Client: The target is the universal stress protein from Entomospira, possibly one domain of it: MMKITPKILVYIDGTEEALTAMRYAVYMAKIHQMELYGIHVINTKALNDLVNAKIFLQMEQAEYLNDMQADAHKHLDELIHLAERKGVPVHPLIEEGDVYKEVMHAIKQEQVDILVLGELSPIRTRRDDQHNDMERLVRNAPCSIFLVKDKKRVNHLYSSI
The starting minibinder has 63 residues: MSAARMYDRLVRRLFERGKISEIEEDDDDDDVSIIVDFSDSLDPDLRRFIYRFLLKLARRRRR

Modelled complex:
């Protein structure tokens, strides 16, 4: 007789919206006894594209990568701390490359049942900008997706446990 | 290299390569923010990456 424990994966990008999603993922993992995974992707595709476009210099690339790697650890530590306060174990994943490809790979590799996403953090520009990797994930991920909204409600839920 | 020098150099390169046409800083309260007018030729995900990278440097510069 085989028992299946649902797996929930939260995508972590260092934004306040992702922090809300992280609290929700911890809450859901706690009350439904799910295995909690957290993934951050160090966007080396974007880094390489900026070097190729001569916006970043090749001699600067190692310094930028080191900074992005340090940020990745800080973001994952934040999930771990949120989860530890509620007695929820975390399976942390740090990947490098293309955000879309790495998240899709992790979903398949770990057999994730639920992907948890925060809202897209707005950027301030005078022109409309509609395309992003999050839309591709929502459209194409081979699992159920929670798009987490309502920071106040989520904070209340997280605090209740 | 200091966040201030890195920010200034990156902004200069973005202007020089025609990737932005304007950038403003908004520091009216305790939060630093920026407004960036990107070229249509930049991929939207790359615009977002640049925006967040510049914002990070601008905030470190203020410290």
């Amino acid at each position: 007789m085989m028992k299946i424990t649902p797996k929930i994966l939260v995508y972590i990008d260092g934004t306040e919206e992702a922090l809300t999603a992280m609290r929700y993922a911890v809450y859901m993992a706690k009350i439904h006894q799910m295995e909690l995974y957290g993934i951050h992707v160090i966007n080396t595709k974007a880094l390489n594209d900026l070097v190729n476009a001569k916006i970043f210099l090749q001699m600067e690339q190692a310094e930028y990568l080191n900074d992005m790697q340090a940020d990745a650890h800080k973001h994952l530590d934040e999930l771990i701390h949120l989860a530890e306060r509620k007695g929820v174990p975390v399976h942390p994943l740090i990947e490098e490359g293309d955000v879309y490809k790495e998240v899709m790979h992790a979903i398949k590799q770990e057999q994730v049942d639920i992907l948890v996403l925060g809202e897209l953090s707005p950027i301030r520009t005078r022109r409309d900008d509609q395309h992003n990797d999050m839309e591709r994930l929502v459209r194409n991920a081979p699992c159920s997706i929670f798009l987490v909204k309502d920071k106040k409600r989520v904070n209340h839920l997280y605090s209740s446990i | 290299m200091s966040a201030a020098r890195m920010y200034d150099r990156l902004v200069r390169r973005l202007f020089e390569r025609g990737k932005i046409s304007e950038i403003e800083e908004d520091d009216d309260d305790d939060d630093v923010s920026i407004i960036v007018d990107f070229s249509d030729s930049l991929d939207p995900d790359l615009r977002r990456f640049i925006y967040r990278f510049l914002l990070k440097l601008a905030r470190r510069r203020r410290r």
Where on the target does it sit?

Consultant: On a surface with three characters. A greasy patch centres on the target's Ala46, Leu50, Ile55, Phe56 and Tyr64. An acidic edge holds its Glu60, Glu63, Asp67 and Asp71. A loop from Leu120 to Asp133 carries Arg124, Arg126 and Arg127, with Asp129 and Asp133 beyond. The binder meets the greasy patch with its two helices and the arginines mainly with acidic residues on its strands. Both structures and verdicts here are computed, with binding judged from modelled complexes and how well their interfaces score, not from experiments. Each variant starts from the best design so far and replaces it only if predicted to be better.

Client: Does binding to the target get worse or better with the p.Arg17Gln/p.Glu24Arg variant?

Consultant: Most likely neither, so the starting design stays in place. Binder Arg17, on helix 1, hydrogen-bonds to the backbone of target Lys54 and rests against it; Gln17 keeps the hydrogen bond. On strand 1, binder Glu24 pairs with target Arg126, whereas Arg24 puts like charges together. Perhaps this is tolerated because binder Glu22 still pairs with Arg126.

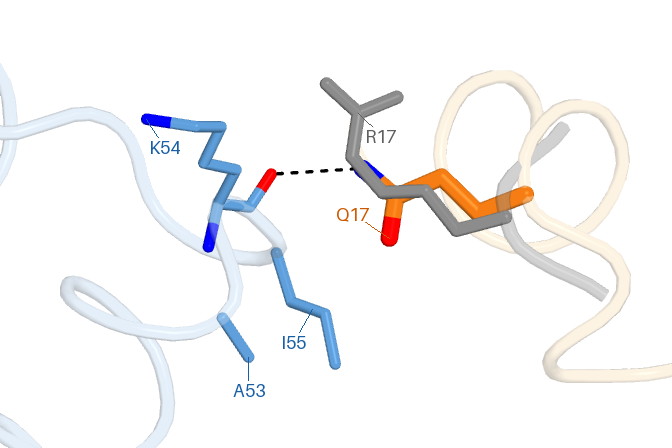
p.Arg17Gln beside target residues Ala53, Lys54 and Ile55, with the old side chain gray, the new one orange and the target's residues blue. Throughout, dashed lines are the polar contacts of just the one model drawn; the text goes by what most predictions agree on, which may be fewer bonds.

Client: p.Pro44Asp/p.Phe53Gln: good idea or bad idea for binding?

Consultant: Neither, really; predicted binding holds steady, and neither swap is kept. Pro44, at the start of helix 2, has only slight contact with target His131. Asp44 gains a salt bridge to target Arg127 and hydrogen bonds to the backbone of Gln130 and His131, but sits close to target Asp129. That repulsion may offset the gains. Further along the helix, Gln53 still touches target Phe56 and Tyr64, as Phe53 does.

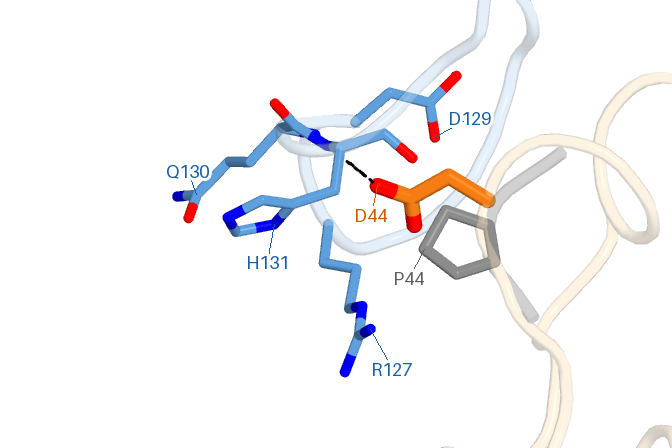
p.Pro44Asp beside target residues Arg127, Asp129, Gln130 and His131.

Client: Statement: p.Arg48Asn/p.Ile50Lys would impair recognition of the target. True?

Consultant: True, and by a wide margin: the model no longer places the binder with any confidence, so the variant is dropped. Both positions are on helix 2. Arg48 lies against target Leu120 and Ile123 and hydrogen-bonds to the backbone of Ser121, while Ile50 touches target Leu50. A charged lysine is probably a poor match for that leucine, but the pair doesn't show which swap does the damage.

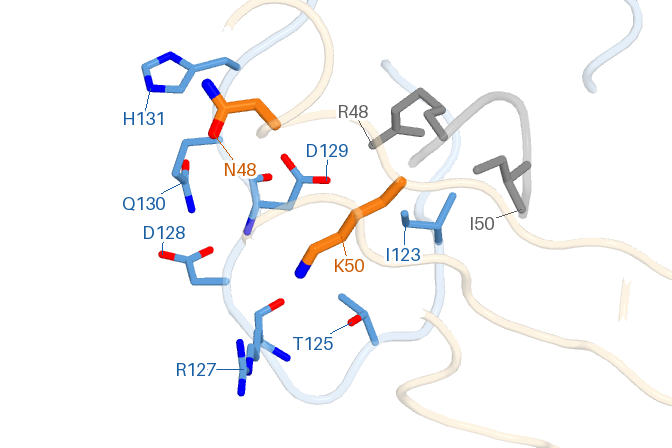
p.Arg48Asn/p.Ile50Lys laid onto the earlier design's pose, near target residues Ile123, Thr125, Arg127, Asp128, Asp129, Gln130 and His131.

Client: Does binding get worse or better with the p.Arg13Leu/p.Glu24Gly variant?

Consultant: Worse, most likely, so the best design so far is unchanged. Arg13, on helix 1, does three jobs: it hydrogen-bonds to the backbone of target Ile55, touches Leu57 and pairs with Glu60. Leu13 makes only faint contact with target Lys54 and Ile55. Gly24 also gives up the salt bridge to target Arg126. A likely factor is that leucine's side chain can neither hydrogen-bond nor carry charge, though the swaps aren't separated.

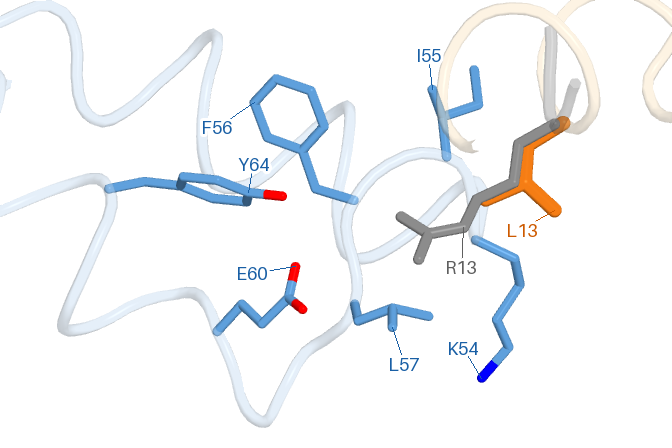
p.Arg13Leu beside target residues Lys54, Ile55, Phe56, Leu57, Glu60 and Tyr64.

Client: p.Glu22Tyr/p.Tyr51Lys: good idea or bad idea?

Consultant: Bad idea; binding is predicted to drop, and neither swap carries forward. Tyr51, on helix 2, rests on target Ile123 and Arg124 and hydrogen-bonds to the backbone of Arg124. Lys51 has no steady contact, and nor does Tyr22, which replaces a strand 1 glutamate paired with target Arg126. The binder's Glu24, Asp26 and Ser33 lose their arginine contacts too. Lysine's positive charge probably suits a site beside Arg124 poorly, but both swaps may contribute.

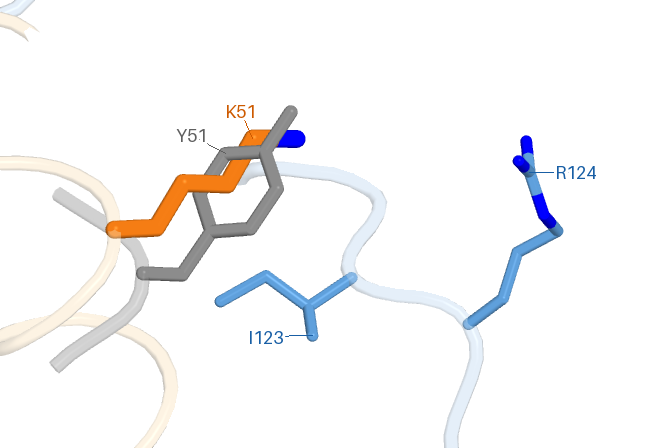
p.Tyr51Lys beside target residues Ile123 and Arg124.

Client: Statement: p.Ile35Arg/p.Tyr51Gly would impair recognition. True?

Consultant: True, recognition is expected to be impaired, and the best design so far stands. On strand 2, Ile35 lies against target Arg124 and Arg126; Arg35 holds no steady contact. Gly51 loses everything Tyr51 does at Ile123 and Arg124. The binder's Glu22, Glu24 and Asp26 also lose their salt bridges to the target's arginines. Presumably a third arginine is unwelcome beside two others, and glycine has no side chain to fill the tyrosine's place.

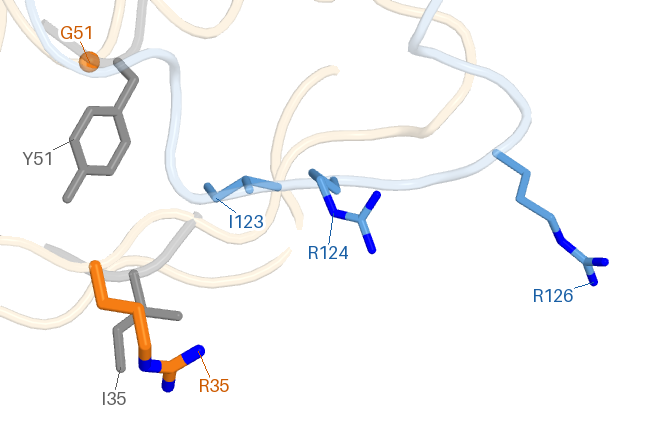
p.Ile35Arg/p.Tyr51Gly beside target residues Ile123, Arg124 and Arg126.

Client: Does binding get worse or better with the p.Asp26Ile/p.Val36Ile variant?

Consultant: Most likely neither, so both positions stay as they are. Asp26, on strand 1, forms a salt bridge with target Arg124, which Ile26 reduces to a light touch. On strand 2, residue 36 bonds through its own backbone to target Arg124 and Thr125, and Ile36 keeps both bonds. The lost salt bridge may matter little because binder Ser33 and Tyr51 still hold Arg124.

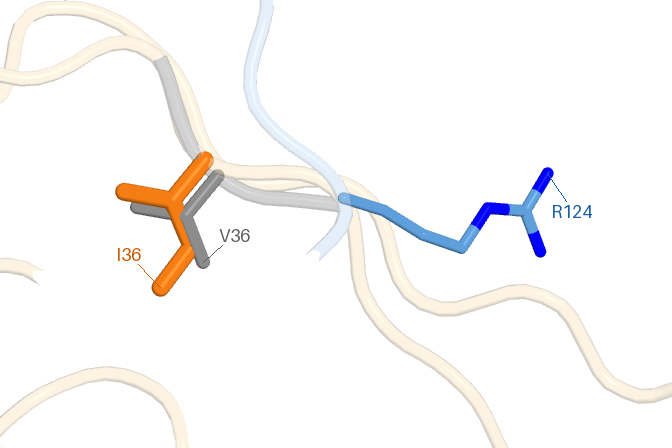
p.Val36Ile beside target residue Arg124.

Client: p.Leu10Asn/p.Val36Gln: good idea or bad idea?

Consultant: Bad idea; predicted binding drops sharply, the model finds no reliable placement, and the variant is discarded. Leu10, on helix 1, lies against target Ile55 and Phe56, and Val36 makes the backbone bonds just described. Polar asparagine probably fits the greasy patch badly. What Gln36 contributes is unclear, since the two swaps come together.

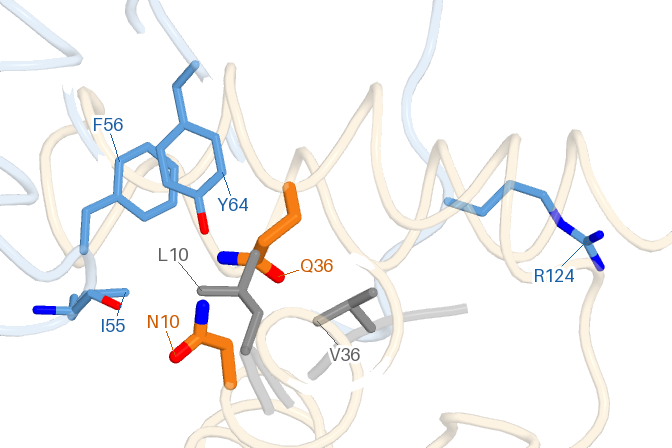
p.Leu10Asn/p.Val36Gln laid onto the earlier design's pose, near target residues Ile55, Phe56, Tyr64 and Arg124.

Client: Statement: p.Arg13Ser/p.Glu24Gln would impair recognition. True?

Consultant: Not true; recognition is predicted to stay steady, though with no gain to carry forward. Ser13 gives up target Leu57 and Glu60 but still hydrogen-bonds to the backbone of Ile55, and to that of Lys54 as well. Gln24 has no steady contact. Compared with the weaker Leu13 variant, this suggests that hydrogen bonding at position 13 counts for more than the charge pair. The different partners at position 24 leave some doubt.

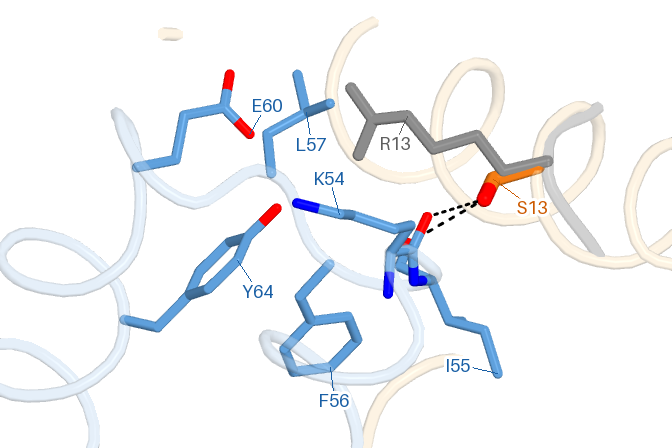
p.Arg13Ser beside target residues Lys54, Ile55, Phe56, Leu57, Glu60 and Tyr64.

Client: Does binding get worse or better with the p.Asp45Gly/p.Arg48Gly variant?

Consultant: Most likely neither, and the best design so far is still the starting one. Asp45, on helix 2, touches target Asn132 and hydrogen-bonds to the backbone of Asp133, but its charge sits near that aspartate's own. Gly45 removes all of this. Gly48 keeps only a trace of contact with target Ile123. Elsewhere, binder Arg9 picks up target Glu60, Glu63 and Tyr64. Relief of the Asp45 repulsion may help to balance the loss of Arg48.

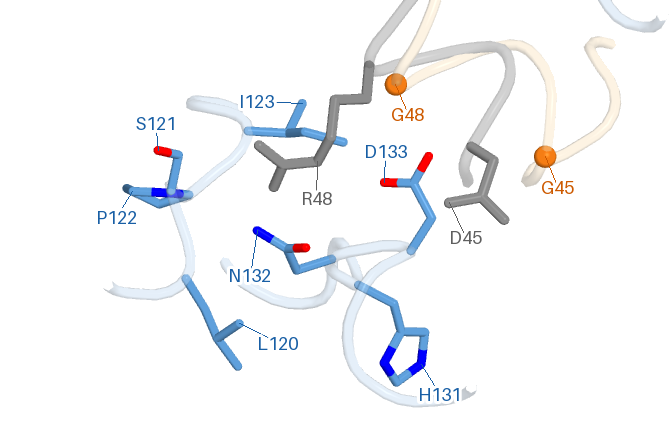
p.Asp45Gly/p.Arg48Gly beside target residues Leu120, Ser121, Pro122, Ile123, His131, Asn132 and Asp133.

Client: p.Arg17Glu/p.Arg52Lys: good idea or bad idea?

Consultant: Bad idea; binding is expected to drop, and both arginines stay. Glu17 only grazes target Lys54 and loses the hydrogen bond to its backbone. On helix 2, Lys52 keeps the salt bridge to target Asp13 but loses the hydrogen bond to that residue's backbone. Losing two hydrogen bonds is a plausible cause, and the Gln17 variant, which keeps its bond, holds level. The share of each swap is unknown.

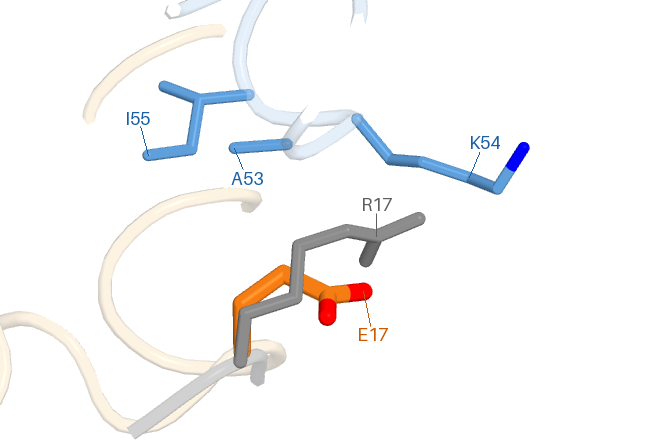
p.Arg17Glu beside target residues Ala53, Lys54 and Ile55.

Client: Statement: p.Phe38Met/p.Lys56Arg would impair recognition. True?

Consultant: True, recognition is predicted to be impaired, so neither swap is adopted. Phe38, on strand 2, has slight contact with target Ile123, Thr125 and Arg127; Met38 gains a backbone hydrogen bond to Arg127. On helix 2, Lys56 pairs with target Asp67 and Asp71, and Arg56 keeps only Asp71. Several contacts also appear on helix 1, so the contacts don't really account for the drop.

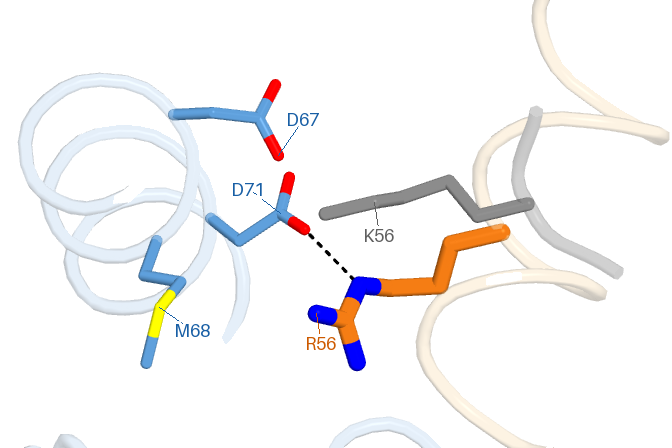
p.Lys56Arg beside target residues Asp67, Met68 and Asp71.

Client: Does binding get worse or better with the p.Lys19Asp/p.Tyr51His variant?

Consultant: Worse, most likely, and the best design so far remains in place. Lys19, in the loop after helix 1, rests on target Ile55, which Asp19 hardly reaches. His51 still touches target Ile123 but loses Arg124 entirely. Binder Glu22 and Glu24 also let go of target Arg126. Histidine's smaller ring may simply offer too little at position 51, though Asp19 could share the blame.

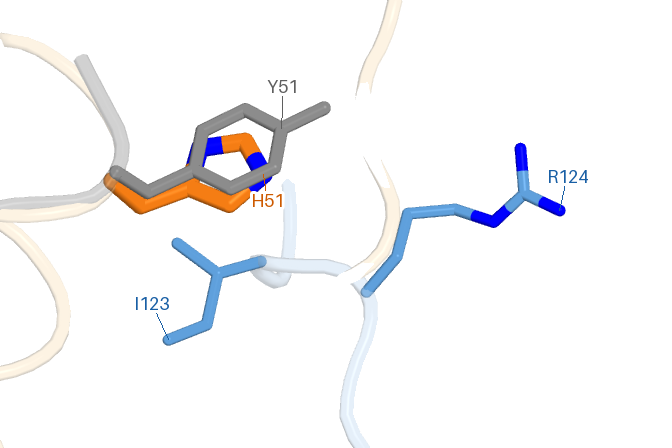
p.Tyr51His beside target residues Ile123 and Arg124.

Client: p.Leu10Ile/p.Asp45Gly: good idea or bad idea?

Consultant: Good idea; affinity is predicted to rise, and both swaps carry forward in a new best design so far. Ile10 stays against target Phe56 and exchanges Ile55 for Tyr64. Gly45 has only slight contact with target His131. Binder Met1, Met6 and Arg9 gain contacts around target Glu60 and Glu63, while Val36 loses its backbone bond to Thr125. Position 10 stays greasy, and the Asp45 charge near target Asp133 is gone, which may help. No variant isolates either swap.

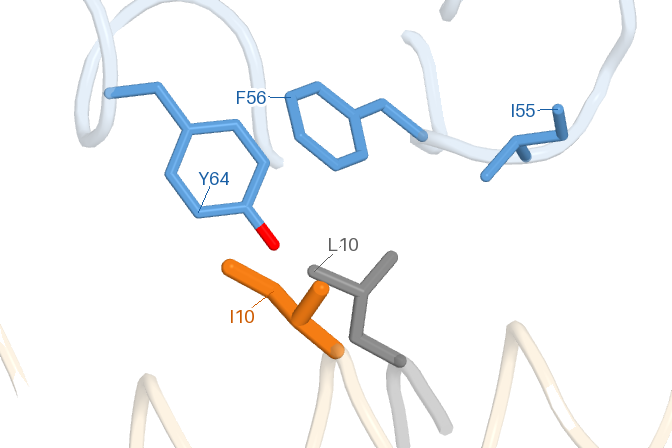
p.Leu10Ile beside target residues Ile55, Phe56 and Tyr64.

Client: Statement: p.Tyr51Trp/p.Arg60Lys, on that new design, would impair recognition. True?

Consultant: Not true; recognition is predicted to stay steady, and the design with Ile10 and Gly45 remains the best so far. Trp51 keeps all of Tyr51's contacts with target Ile123 and Arg124, including the backbone hydrogen bond. Near the end of helix 2, Arg60 pairs with target Asp67 and Asp71, and Lys60 reaches neither steadily. Another large aromatic ring seems to serve at 51, and the loss at 60 seems affordable in this pairing.

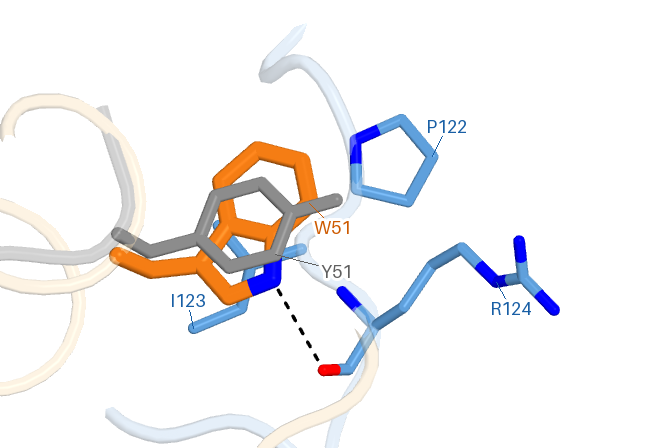
p.Tyr51Trp beside target residues Pro122, Ile123 and Arg124.

Client: Does binding get worse or better with the p.Ile50Val/p.Phe53Ala variant?

Consultant: Better, most likely, so both swaps join Ile10 and Gly45. Val50 still touches target Leu50. Ala53 keeps target Tyr64 but loses Met68. Elsewhere, binder Met6 reaches target Glu60, Arg17 reaches Ile55 and Ile35 reaches Thr125, while Met1 and Arg9 lose contacts. Small nonpolar side chains appear to suit both positions, but the contacts don't fully explain the gain or say which swap brings it.

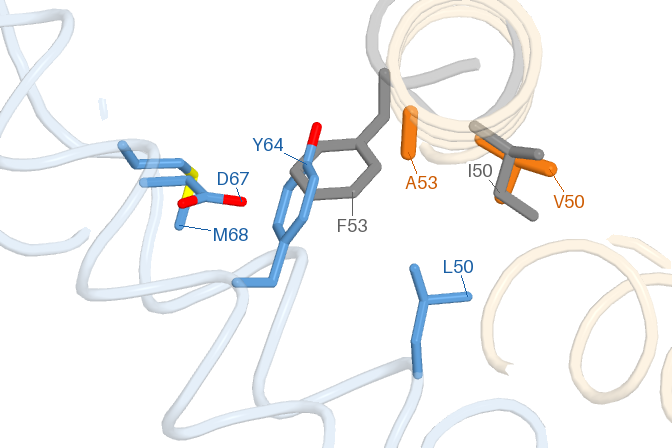
p.Ile50Val/p.Phe53Ala beside target residues Leu50, Tyr64, Asp67 and Met68.

Client: Which design comes out best overall?

Consultant: That last one, with p.Leu10Ile/p.Asp45Gly/p.Ile50Val/p.Phe53Ala. It is predicted to be far better than the start, with a confidently modelled interface. Binder Arg48 now also pairs with target Asp133, the residue Asp45 used to crowd.
Final design: MSAARMYDRIVRRLFERGKISEIEEDDDDDDVSIIVDFSDSLDPGLRRFVYRALLKLARRRRR

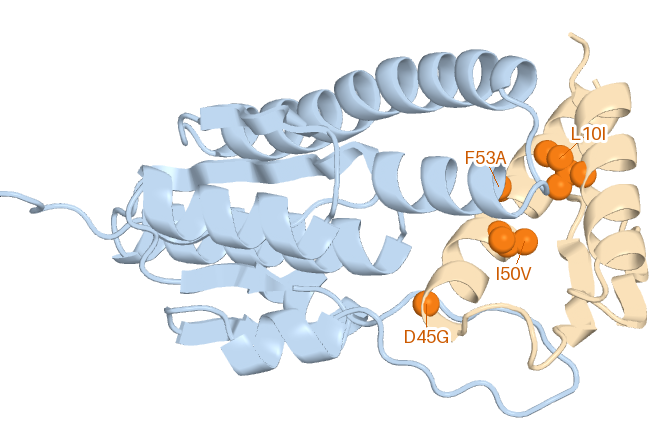
The whole final complex, with the target pale blue, the binder pale orange and the side chains that differ from the start shown as orange spheres.

Client: So what does this target want from a binder?

Consultant: The predictions favor a large aromatic at binder position 51, against target Ile123 and Arg124. Tyrosine and tryptophan hold up there, while every variant with lysine, glycine or histidine falls back, each alongside another swap. Positions 10 and 50 favor nonpolar side chains, facing target Phe56 and Leu50; the variants with Asn10 and Lys50 fail badly, again in pairs. Position 53 is more forgiving: glutamine holds level, and alanine is part of the best design.

Position 13 seems to want a side chain that hydrogen-bonds to the backbone of target Ile55, as arginine and serine do and leucine can't. Arginine or glutamine looks suitable at 17, and glutamate looks risky. Across from target Arg124 and Arg126, acidic residues at 22, 24 and 26 make sensible partners, yet 24 and 26 each tolerate a change. Ile35 is better not swapped for another positive charge. Basic residues at 56 and 60 match target Asp67 and Asp71, though the evidence for each is thin.

Finally, an acid at 45, close to target Asp133, is best avoided: glycine there holds level in one pair and improves in another. All of this is what the models favor; whether any of these designs really binds is unknown.